Minibinder designs against a bacterial nuclear transport factor 2 family protein

The binder covers a largely hydrophobic, helical patch of this bacterial protein, together with a charged loop and strand beside it. Every structure here is computed, and every gain, loss or tie in binding is an estimate rather than a measurement.

Target sequence: MDSVNCITTFYTAFARGDSAGMIACYHPDVTFRDPVFGELHGPEARGMWEMLLSGKSAELQVDFANVQSDADTGSADWTARYHFGKDRRPVVNEVHARFRFRDGLIYEHTDSFSSYRWARQALGPVGWLLGWTPFLRAKVRATARQKLTDYLSTCAPAP

Starting binder, 64 residues: SLIDYAFAELVILVAILLIRKIIREYEEKKKENGGLSEEEKEEYRNRIRETIQSAKDIVELILS

Here is the predicted structure of the unmutated complex.
């Protein structure tokens, strides 16, 4: 699978709520990174997509564009539209993705987006003023990672 | 933790200050225009509601 086709397959699966289709594009030893979760490896990265799509497929809207690649790297822009929290605040998150490939699969995946713009939308006016503090950023990451840990415990029964 | 509760109190304080600012803006606008339409009044009420909910959501995040 060439790099452009791989990226297109990944986001097409994302847009239809198909986490298995997304994961099939990943190398087993993939490294994923974004501003919320930080760095995730292998099973963590795969589990993160499974968790995110497990309860939200009907309400999550994903569009992507500007798929580009050279040699062993690629990029795309994508937009997620969803509602966040109990208050169901509308979020439009604009993400720039960068990829490195190994064996025709995504080996490194880095998402970049504005933490401030996200916090403004997701957390509202108080978040606009306090969302940048190291304390609140750490709480958001800790909560996200704890939810992922809990999800993986449910999906991956003890040996 | 005590630090979590201290930060939650800061969140509430910030919300109060933002609401006071919204109310001041409302009073200044009302004075300038000799009154406000129902649509304009509702916009200020919405901003206050959004600020309260924002503080509530963040306090829940901190104390979860």
């Amino acid at each position: 699978m060439d790099s452009v086709n791989c990226i297109t397959t990944f986001y097409t699966a994302f847009a239809r709520g198909d986490s298995a289709g997304m994961i099939a594009c990943y190398h087993p030893d993939v490294t994923f990174r974004d501003p919320v979760f930080g760095e995730l490896h292998g099973p963590e990265a795969r589990g993160m997509w499974e968790m995110l799509l497990s309860g939200k497929s009907a309400e999550l809207q994903v569009d992507f564009a500007n798929v580009q690649s050279d040699a062993d790297t690629g990029s795309a822009d994508w937009t997620a539209r969803y509602h966040f929290g109990k208050d169901r605040r509308p979020v439009v998150n604009e993400v720039h993705a960068r990829f490195r490939f190994r064996d025709g699969l995504i080996y490194e995946h880095t998402d970049s987006f504005s933490s401030y713009r996200w916090a403004r939308q997701a957390l509202g006016p108080v978040g606009w003023l306090l969302g940048w503090t190291p304390f609140l950023r750490a709480k958001v990451r800790a909560t996200a990672r704890q939810k992922l840990t809990d999800y993986l415990s449910t999906c991956a029964p003890a040996p | 933790s005590l630090i979590d509760y201290a930060f939650a109190e800061l969140v509430i304080l910030v919300a109060i200050l933002l609401i006071r600012k919204i109310i001041r803006e409302y009073e200044e606008k009302k004075k300038e225009n000799g009154g406000l339409s129902e649509e304009e009044k509702e916009e200020y009420r919405n901003r206050i509601r959004e600020t309260i909910q924002s503080a509530k959501d963040i306090v829940e995040l901190i104390l979860s």

The binder's first helix lies along target Pro125, Val126, Leu129, Leu130 and Phe135. Its second runs from target Asp87 and Arg89, past Leu123, to Thr143. Each design is made from and compared with the working design, the best so far. All changes are in the binder.

Design 1. With isoleucine 58 to valine and glutamate 60 to aspartate, the binder is predicted to bind less readily. Both side chains lose a carbon. Val58 keeps target Leu123 and Val126 but misses Leu136, and Asp60 loses the salt bridge to target Lys86. Either shortfall in reach could be responsible. The starting binder remains the working design.

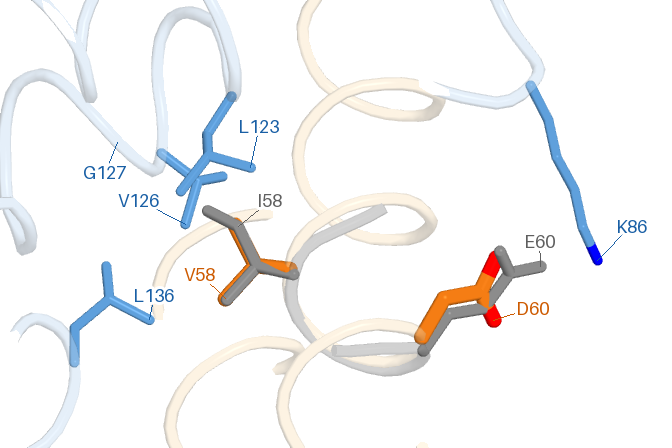
Isoleucine 58 to valine and glutamate 60 to aspartate near target Lys86, Leu123, Val126 and Leu136, with old side chains gray, new ones orange and target residues blue. Only one of the repeated predictions is pictured each time, with dashes for its possible hydrogen bonds; the discussion ignores those that don't recur across predictions.

Design 2. The variant with isoleucine 58 to tyrosine and isoleucine 62 to phenylalanine binds far worse in the model, with no reliable placement on the target. Ile58 sits against target Leu123, Val126 and Leu136, and Ile62 against Phe135. One or both spaces may be too tight for a ring. Neither change is kept.

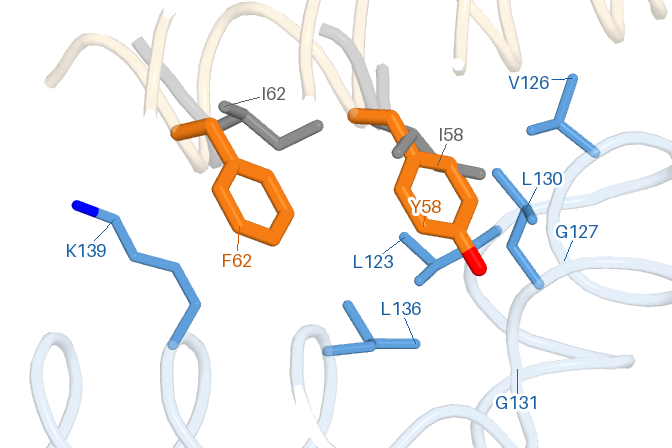
Isoleucine 58 to tyrosine and isoleucine 62 to phenylalanine near target Leu123, Val126, Leu136 and Lys139.

Design 3. Carrying glutamine 53 to leucine and isoleucine 62 to valine, the binder is about unchanged in predicted binding. Leu53 rests on target Asp87 as glutamine does. Val62 still meets target Phe135 and adds a backbone hydrogen bond to Lys139, while binder Phe7 leaves target Thr133. The working design stands.

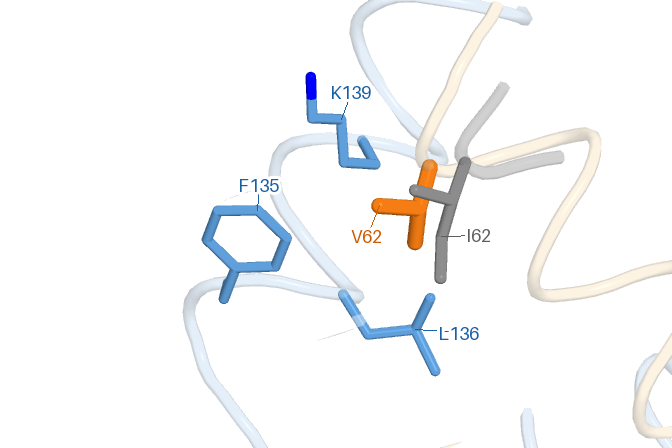
Isoleucine 62 to valine near target Phe135, Leu136 and Lys139.

Design 4. Glutamate 50 to glutamine with serine 64 to asparagine is expected to leave affinity essentially intact. Glu50 only grazes target Arg89 and Pro125, and the neutral Gln50 settles against Pro125. Asn64 loses the terminal serine's faint touch on target Thr143. These look like peripheral contacts, and the pair is set aside.

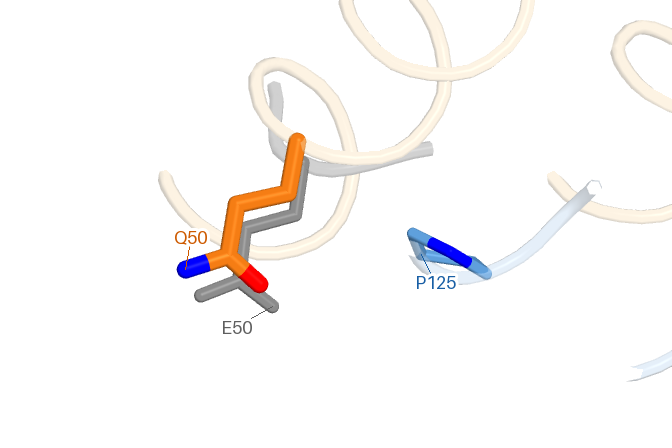
Glutamate 50 to glutamine beside target Pro125.

Design 5. For leucine 18 to alanine and alanine 55 to valine, predicted binding goes sharply downward, and no dependable complex emerges. Alanine probably cannot cover target Pro125, Val126 and Leu129 as Leu18 does. Valine also puts a helix-unfriendly branch next to the backbone where Ala55 brushes target Val126. Both are dropped.

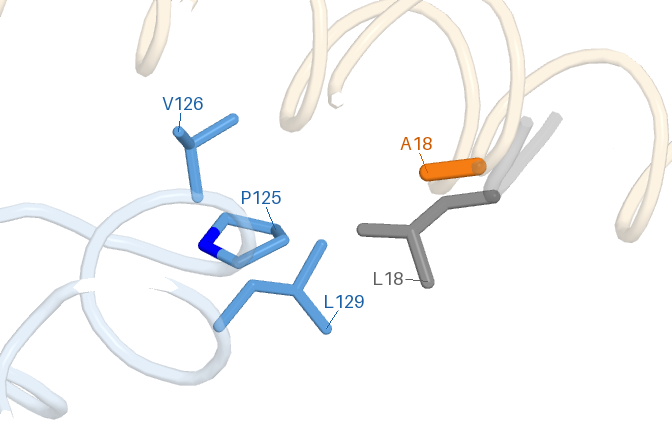
Leucine 18 to alanine near target Pro125, Val126 and Leu129.

Design 6. Under phenylalanine 7 to histidine and serine 54 to threonine, the modelled interaction is strongly disfavoured and its geometry uncertain. Histidine is a more polar partner than Phe7 for target Thr133 and Phe135. Ser54 nestles against target Gly124 and Val126 and hydrogen bonds to the backbone of Leu123 and Val126, so threonine's extra methyl may not fit. Neither is retained.

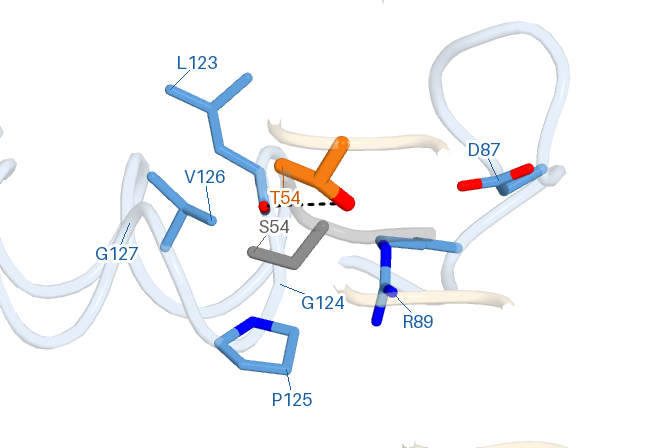
Serine 54 to threonine near target Leu123, Gly124, Pro125 and Val126.

Design 7. Given glutamine 53 to serine and aspartate 57 to proline, the binder is predicted to bind far less readily, and cannot be placed with confidence. Serine offers less surface to target Asp87. Proline removes the charge that pairs Asp57 with target Arg89 and probably distorts the second helix. The working design stays.

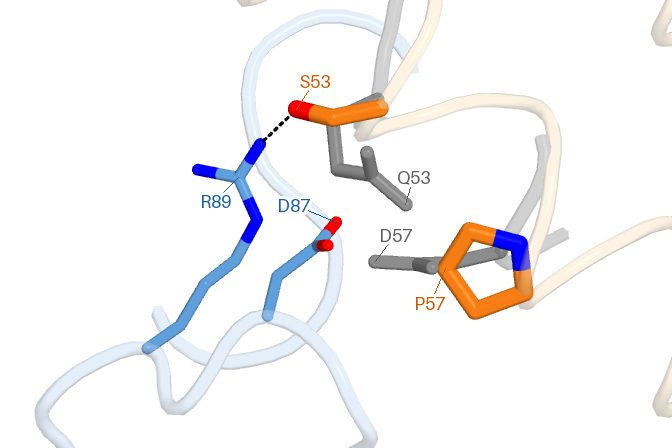
Glutamine 53 to serine and aspartate 57 to proline near target Asp87 and Arg89.

Design 8. The variant with leucine 2 to proline and glutamate 50 to serine binds about the same in the model. Position 2 has no lasting target contact either way, and a helix's first turn usually tolerates proline. Ser50 trades glancing contacts for a backbone hydrogen bond with target Arg89. The pair is not adopted.

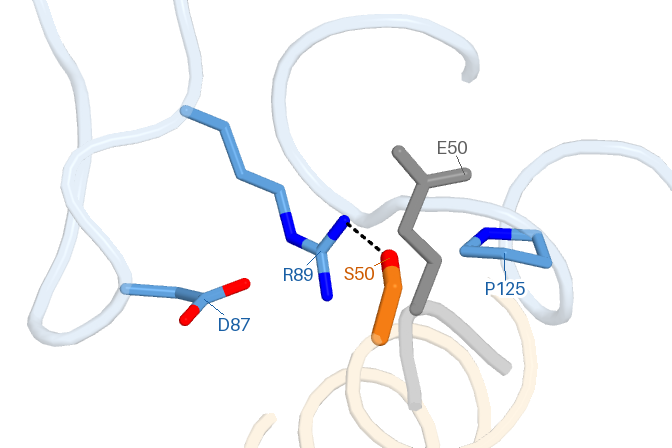
Glutamate 50 to serine near target Asp87, Arg89 and Pro125.

Design 9. Carrying glutamine 53 to lysine and alanine 55 to isoleucine, the binder is severely impaired in predicted binding, with no trustworthy bound structure. Lysine might pair with target Asp87, but Arg89 nearby could repel it. Isoleucine, like the valine of design 5, branches next to the backbone by target Val126. Both are discarded.

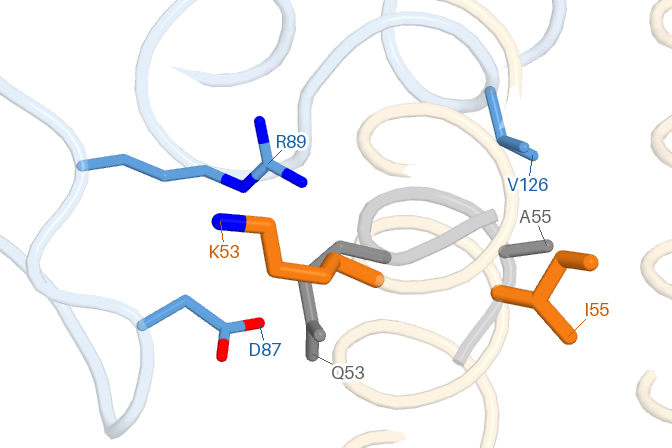
Glutamine 53 to lysine and alanine 55 to isoleucine near target Asp87, Arg89 and Val126.

Design 10. Valine 11 to threonine with glutamine 53 to leucine is expected to raise affinity. Threonine, similar in shape to valine, keeps the contact with target Leu130. Leu53 only skims target Asp87 and Arg89, while binder Val14 gains target Val126. The first helix may sit more snugly, though neither change can be credited alone. This becomes the working design.

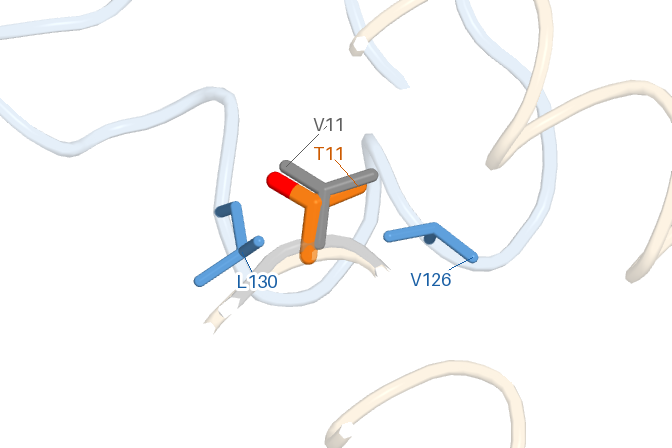
Valine 11 to threonine near target Val126 and Leu130.

Design 11. For leucine 18 to methionine and isoleucine 58 to leucine, the predicted direction is downward. Met18 adds target Pro125, and Leu58 adds Gly127 and Leu130, but binder Val14 loses target Val126, Leu129 and Leu130. The reshaped side chains may lift the middle of the first helix away. Design 10 remains the working design.

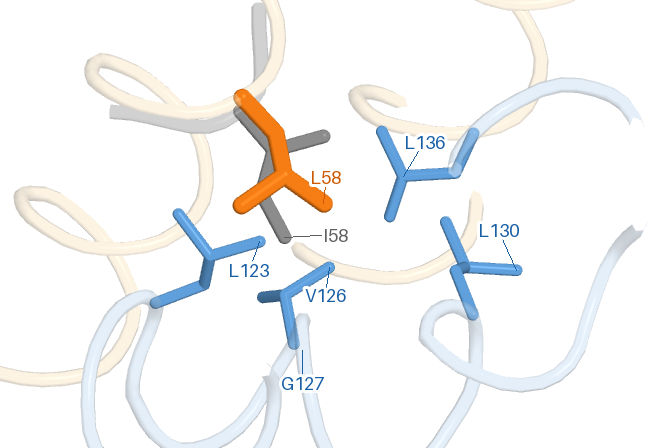
Isoleucine 58 to leucine among target Leu123, Val126, Gly127, Leu130 and Leu136.

Design 12. Under threonine 11 to valine and isoleucine 58 to leucine, the modelled interaction is disfavoured. Val11 has only a light hold on target Leu130, while Leu58 keeps isoleucine's partners, target Leu123, Val126 and Leu136. Leu58 is common to this setback and the previous one, which suggests a poorer shape without proving it. Neither change is kept.

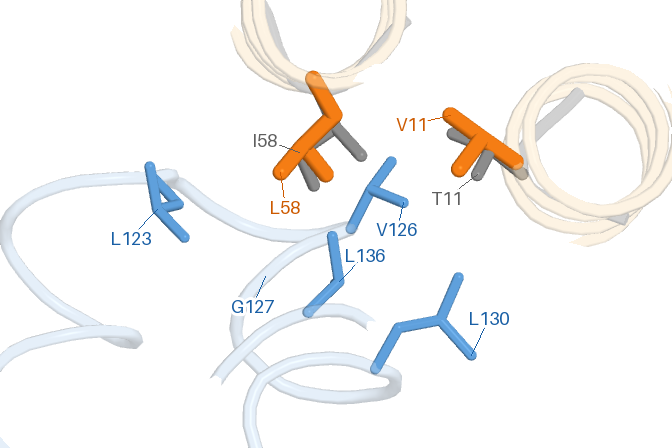
Isoleucine 58 to leucine and threonine 11 to valine near target Leu123, Val126, Leu130 and Leu136.

Design 13. With isoleucine 3 to lysine and glutamate 50 to arginine, the binder is predicted to bind more readily. Lys3 loosens the contact with target Phe135, and Arg50 gives up a salt bridge that Glu50 makes with target Arg89 in the working design. However, binder Leu53 settles on target Asp87, and binder Lys56 on target Lys86. Binder Asp57 escapes the like charge of target Asp87 and hydrogen bonds to the Lys86 backbone. A better fit along this loop may outweigh the losses. Both changes enter the working design.

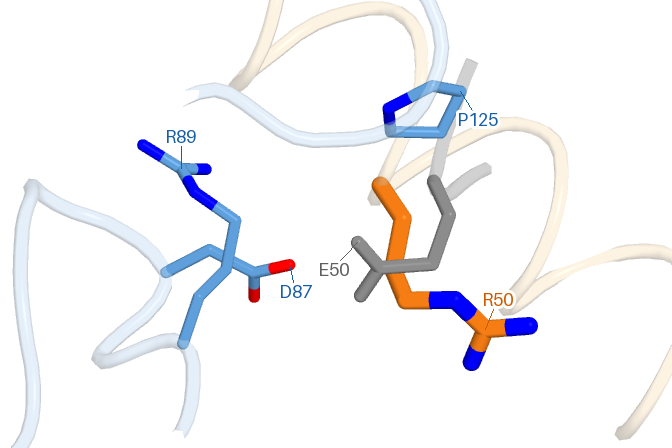
Glutamate 50 to arginine near target Asp87, Arg89 and Pro125.

Design 14. The variant with threonine 51 to serine and leucine 53 to aspartate binds worse in the model. Position 51 stays in light contact with target Pro125 and Val126. Asp53 gains a backbone hydrogen bond with target Arg89 but brings negative charge against Asp87, and binder Lys56 and Asp57 lose their contacts with target Lys86. Repulsion plausibly unsettles the loop contact. Design 13 stays.

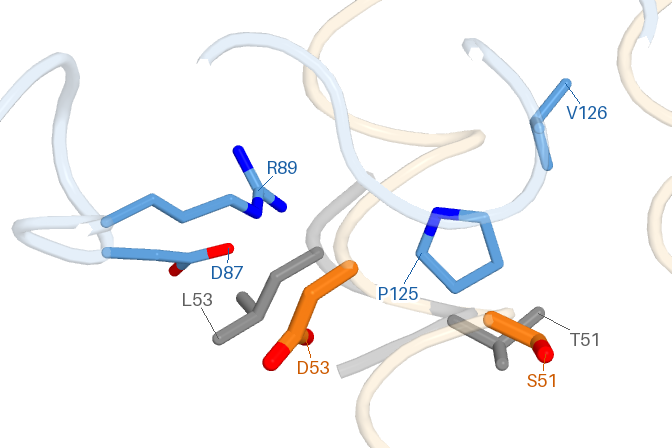
Leucine 53 to aspartate and threonine 51 to serine near target Asp87, Arg89, Pro125 and Val126.

Design 15. Carrying leucine 61 to isoleucine and isoleucine 62 to valine, the binder is improved in predicted binding. Position 61 keeps target Val140 and trades Thr143 for Lys139. Val62 keeps target Phe135 but loses a backbone hydrogen bond to Lys139. Elsewhere, binder Lys3 meets target Phe135, binder Phe7 reaches target Leu136, and binder Asp57 forms a salt bridge with target Lys86. The compact pair may let both helices seat better. This is now the working design.

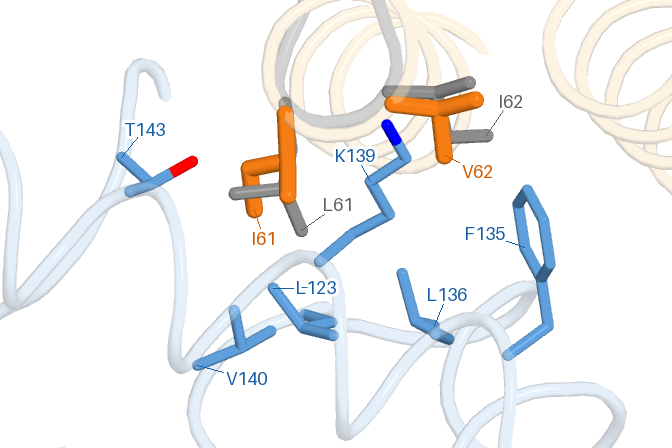
Leucine 61 to isoleucine and isoleucine 62 to valine near target Phe135, Lys139, Val140 and Thr143.

Design 16. Aspartate 4 to asparagine with alanine 55 to methionine is expected to leave affinity about level. Asn4 loses the salt bridge to target Lys139, which therefore seems dispensable here. Met55 brushes target Val126 as alanine does, so bulk at position 55 is unlikely to explain designs 5 and 9. The pair is not adopted.

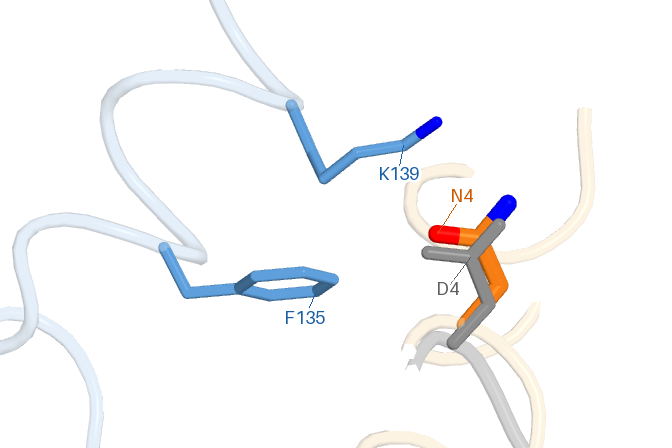
Aspartate 4 to asparagine near target Phe135 and Lys139.

Design 17. For glutamate 9 to asparagine and tyrosine 44 to phenylalanine, predicted binding shows no clear movement. Neither position holds a target contact before or after, so the lost charge and hydroxyl probably matter little. Design 15 stays.

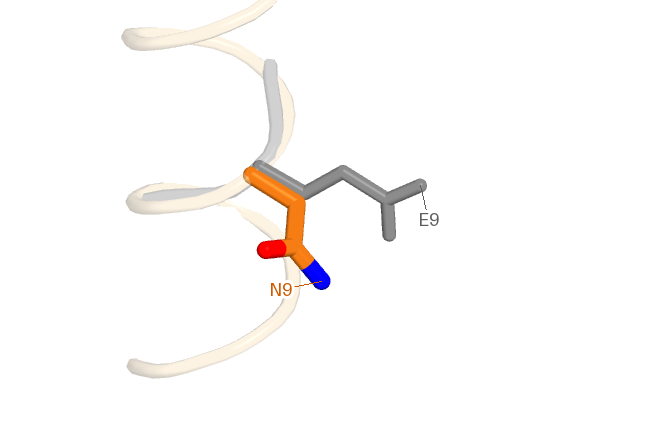
Glutamate 9 to asparagine, with no target residue near enough to draw.

Design 18. Under leucine 2 to isoleucine and tyrosine 44 to phenylalanine, the modelled interaction is essentially unaffected. These conservative changes again fall at positions without lasting target contact. The working design stands.

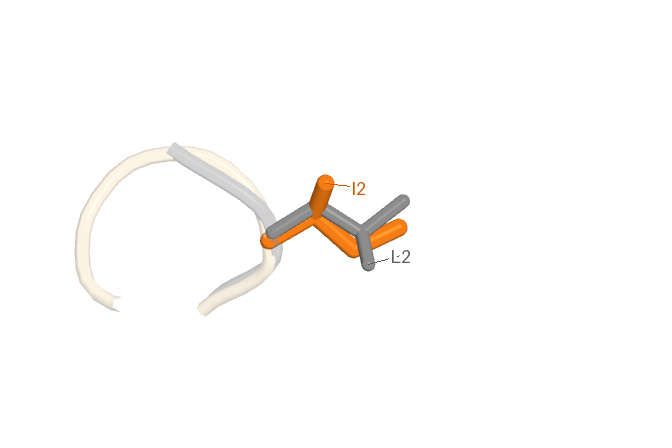
Leucine 2 to isoleucine, with no target residue near enough to draw.

Design 19. With valine 14 to tyrosine and alanine 55 to proline, the binder is predicted to bind far less readily, and no convincing complex forms. Tyrosine may crowd the space Val14 fills against target Val126, Leu129 and Leu130. Proline probably bends the second helix right beside binder Ser54. Both are dropped.

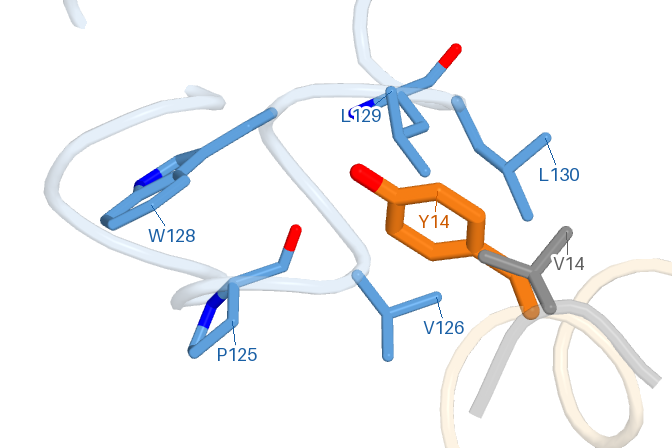
Valine 14 to tyrosine, overlaid on the working design's pose, near target Val126, Trp128, Leu129 and Leu130.

Design 15 is the best overall, with a confidently modelled interface and far better predicted binding than the start. It carries Lys3, Thr11, Arg50, Leu53, Ile61 and Val62.

Final binder: SLKDYAFAELTILVAILLIRKIIREYEEKKKENGGLSEEEKEEYRNRIRRTILSAKDIVEIVLS

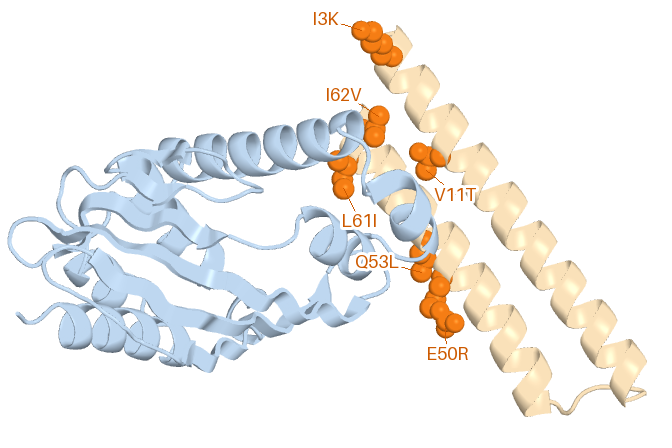
The final complex, with the target pale blue, the binder pale orange and side chains that differ from the start as orange spheres.

The predictions favor closely fitting, mostly nonpolar side chains over the target's helical patch, though paired changes leave each preference an inference. On the binder's first helix, that means aromatic Phe7 against target Leu130, Phe135 and Leu136, compact Thr11 and Val14 around target Leu130, and Leu18 over target Pro125, Val126 and Leu129. On the second, it means small Ser54 hydrogen bonding to the target backbone, Ile58 against target Leu123, Val126 and Leu136, and branched Ile61 and Val62 at target Val140 and Phe135.

At the charged edge, the predictions favor acidic binder residues at 57 and 60 for target Lys86, with Asp57 also reaching target Arg89, and an uncharged residue at 53 beside target Asp87. Binder positions 2, 4, 9, 44 and 50 appear tolerant. The predictions argue against aromatic rings at 14, 58 and 62, shorter side chains at 18, 58 and 60, valine or isoleucine at 55, and proline within the second helix.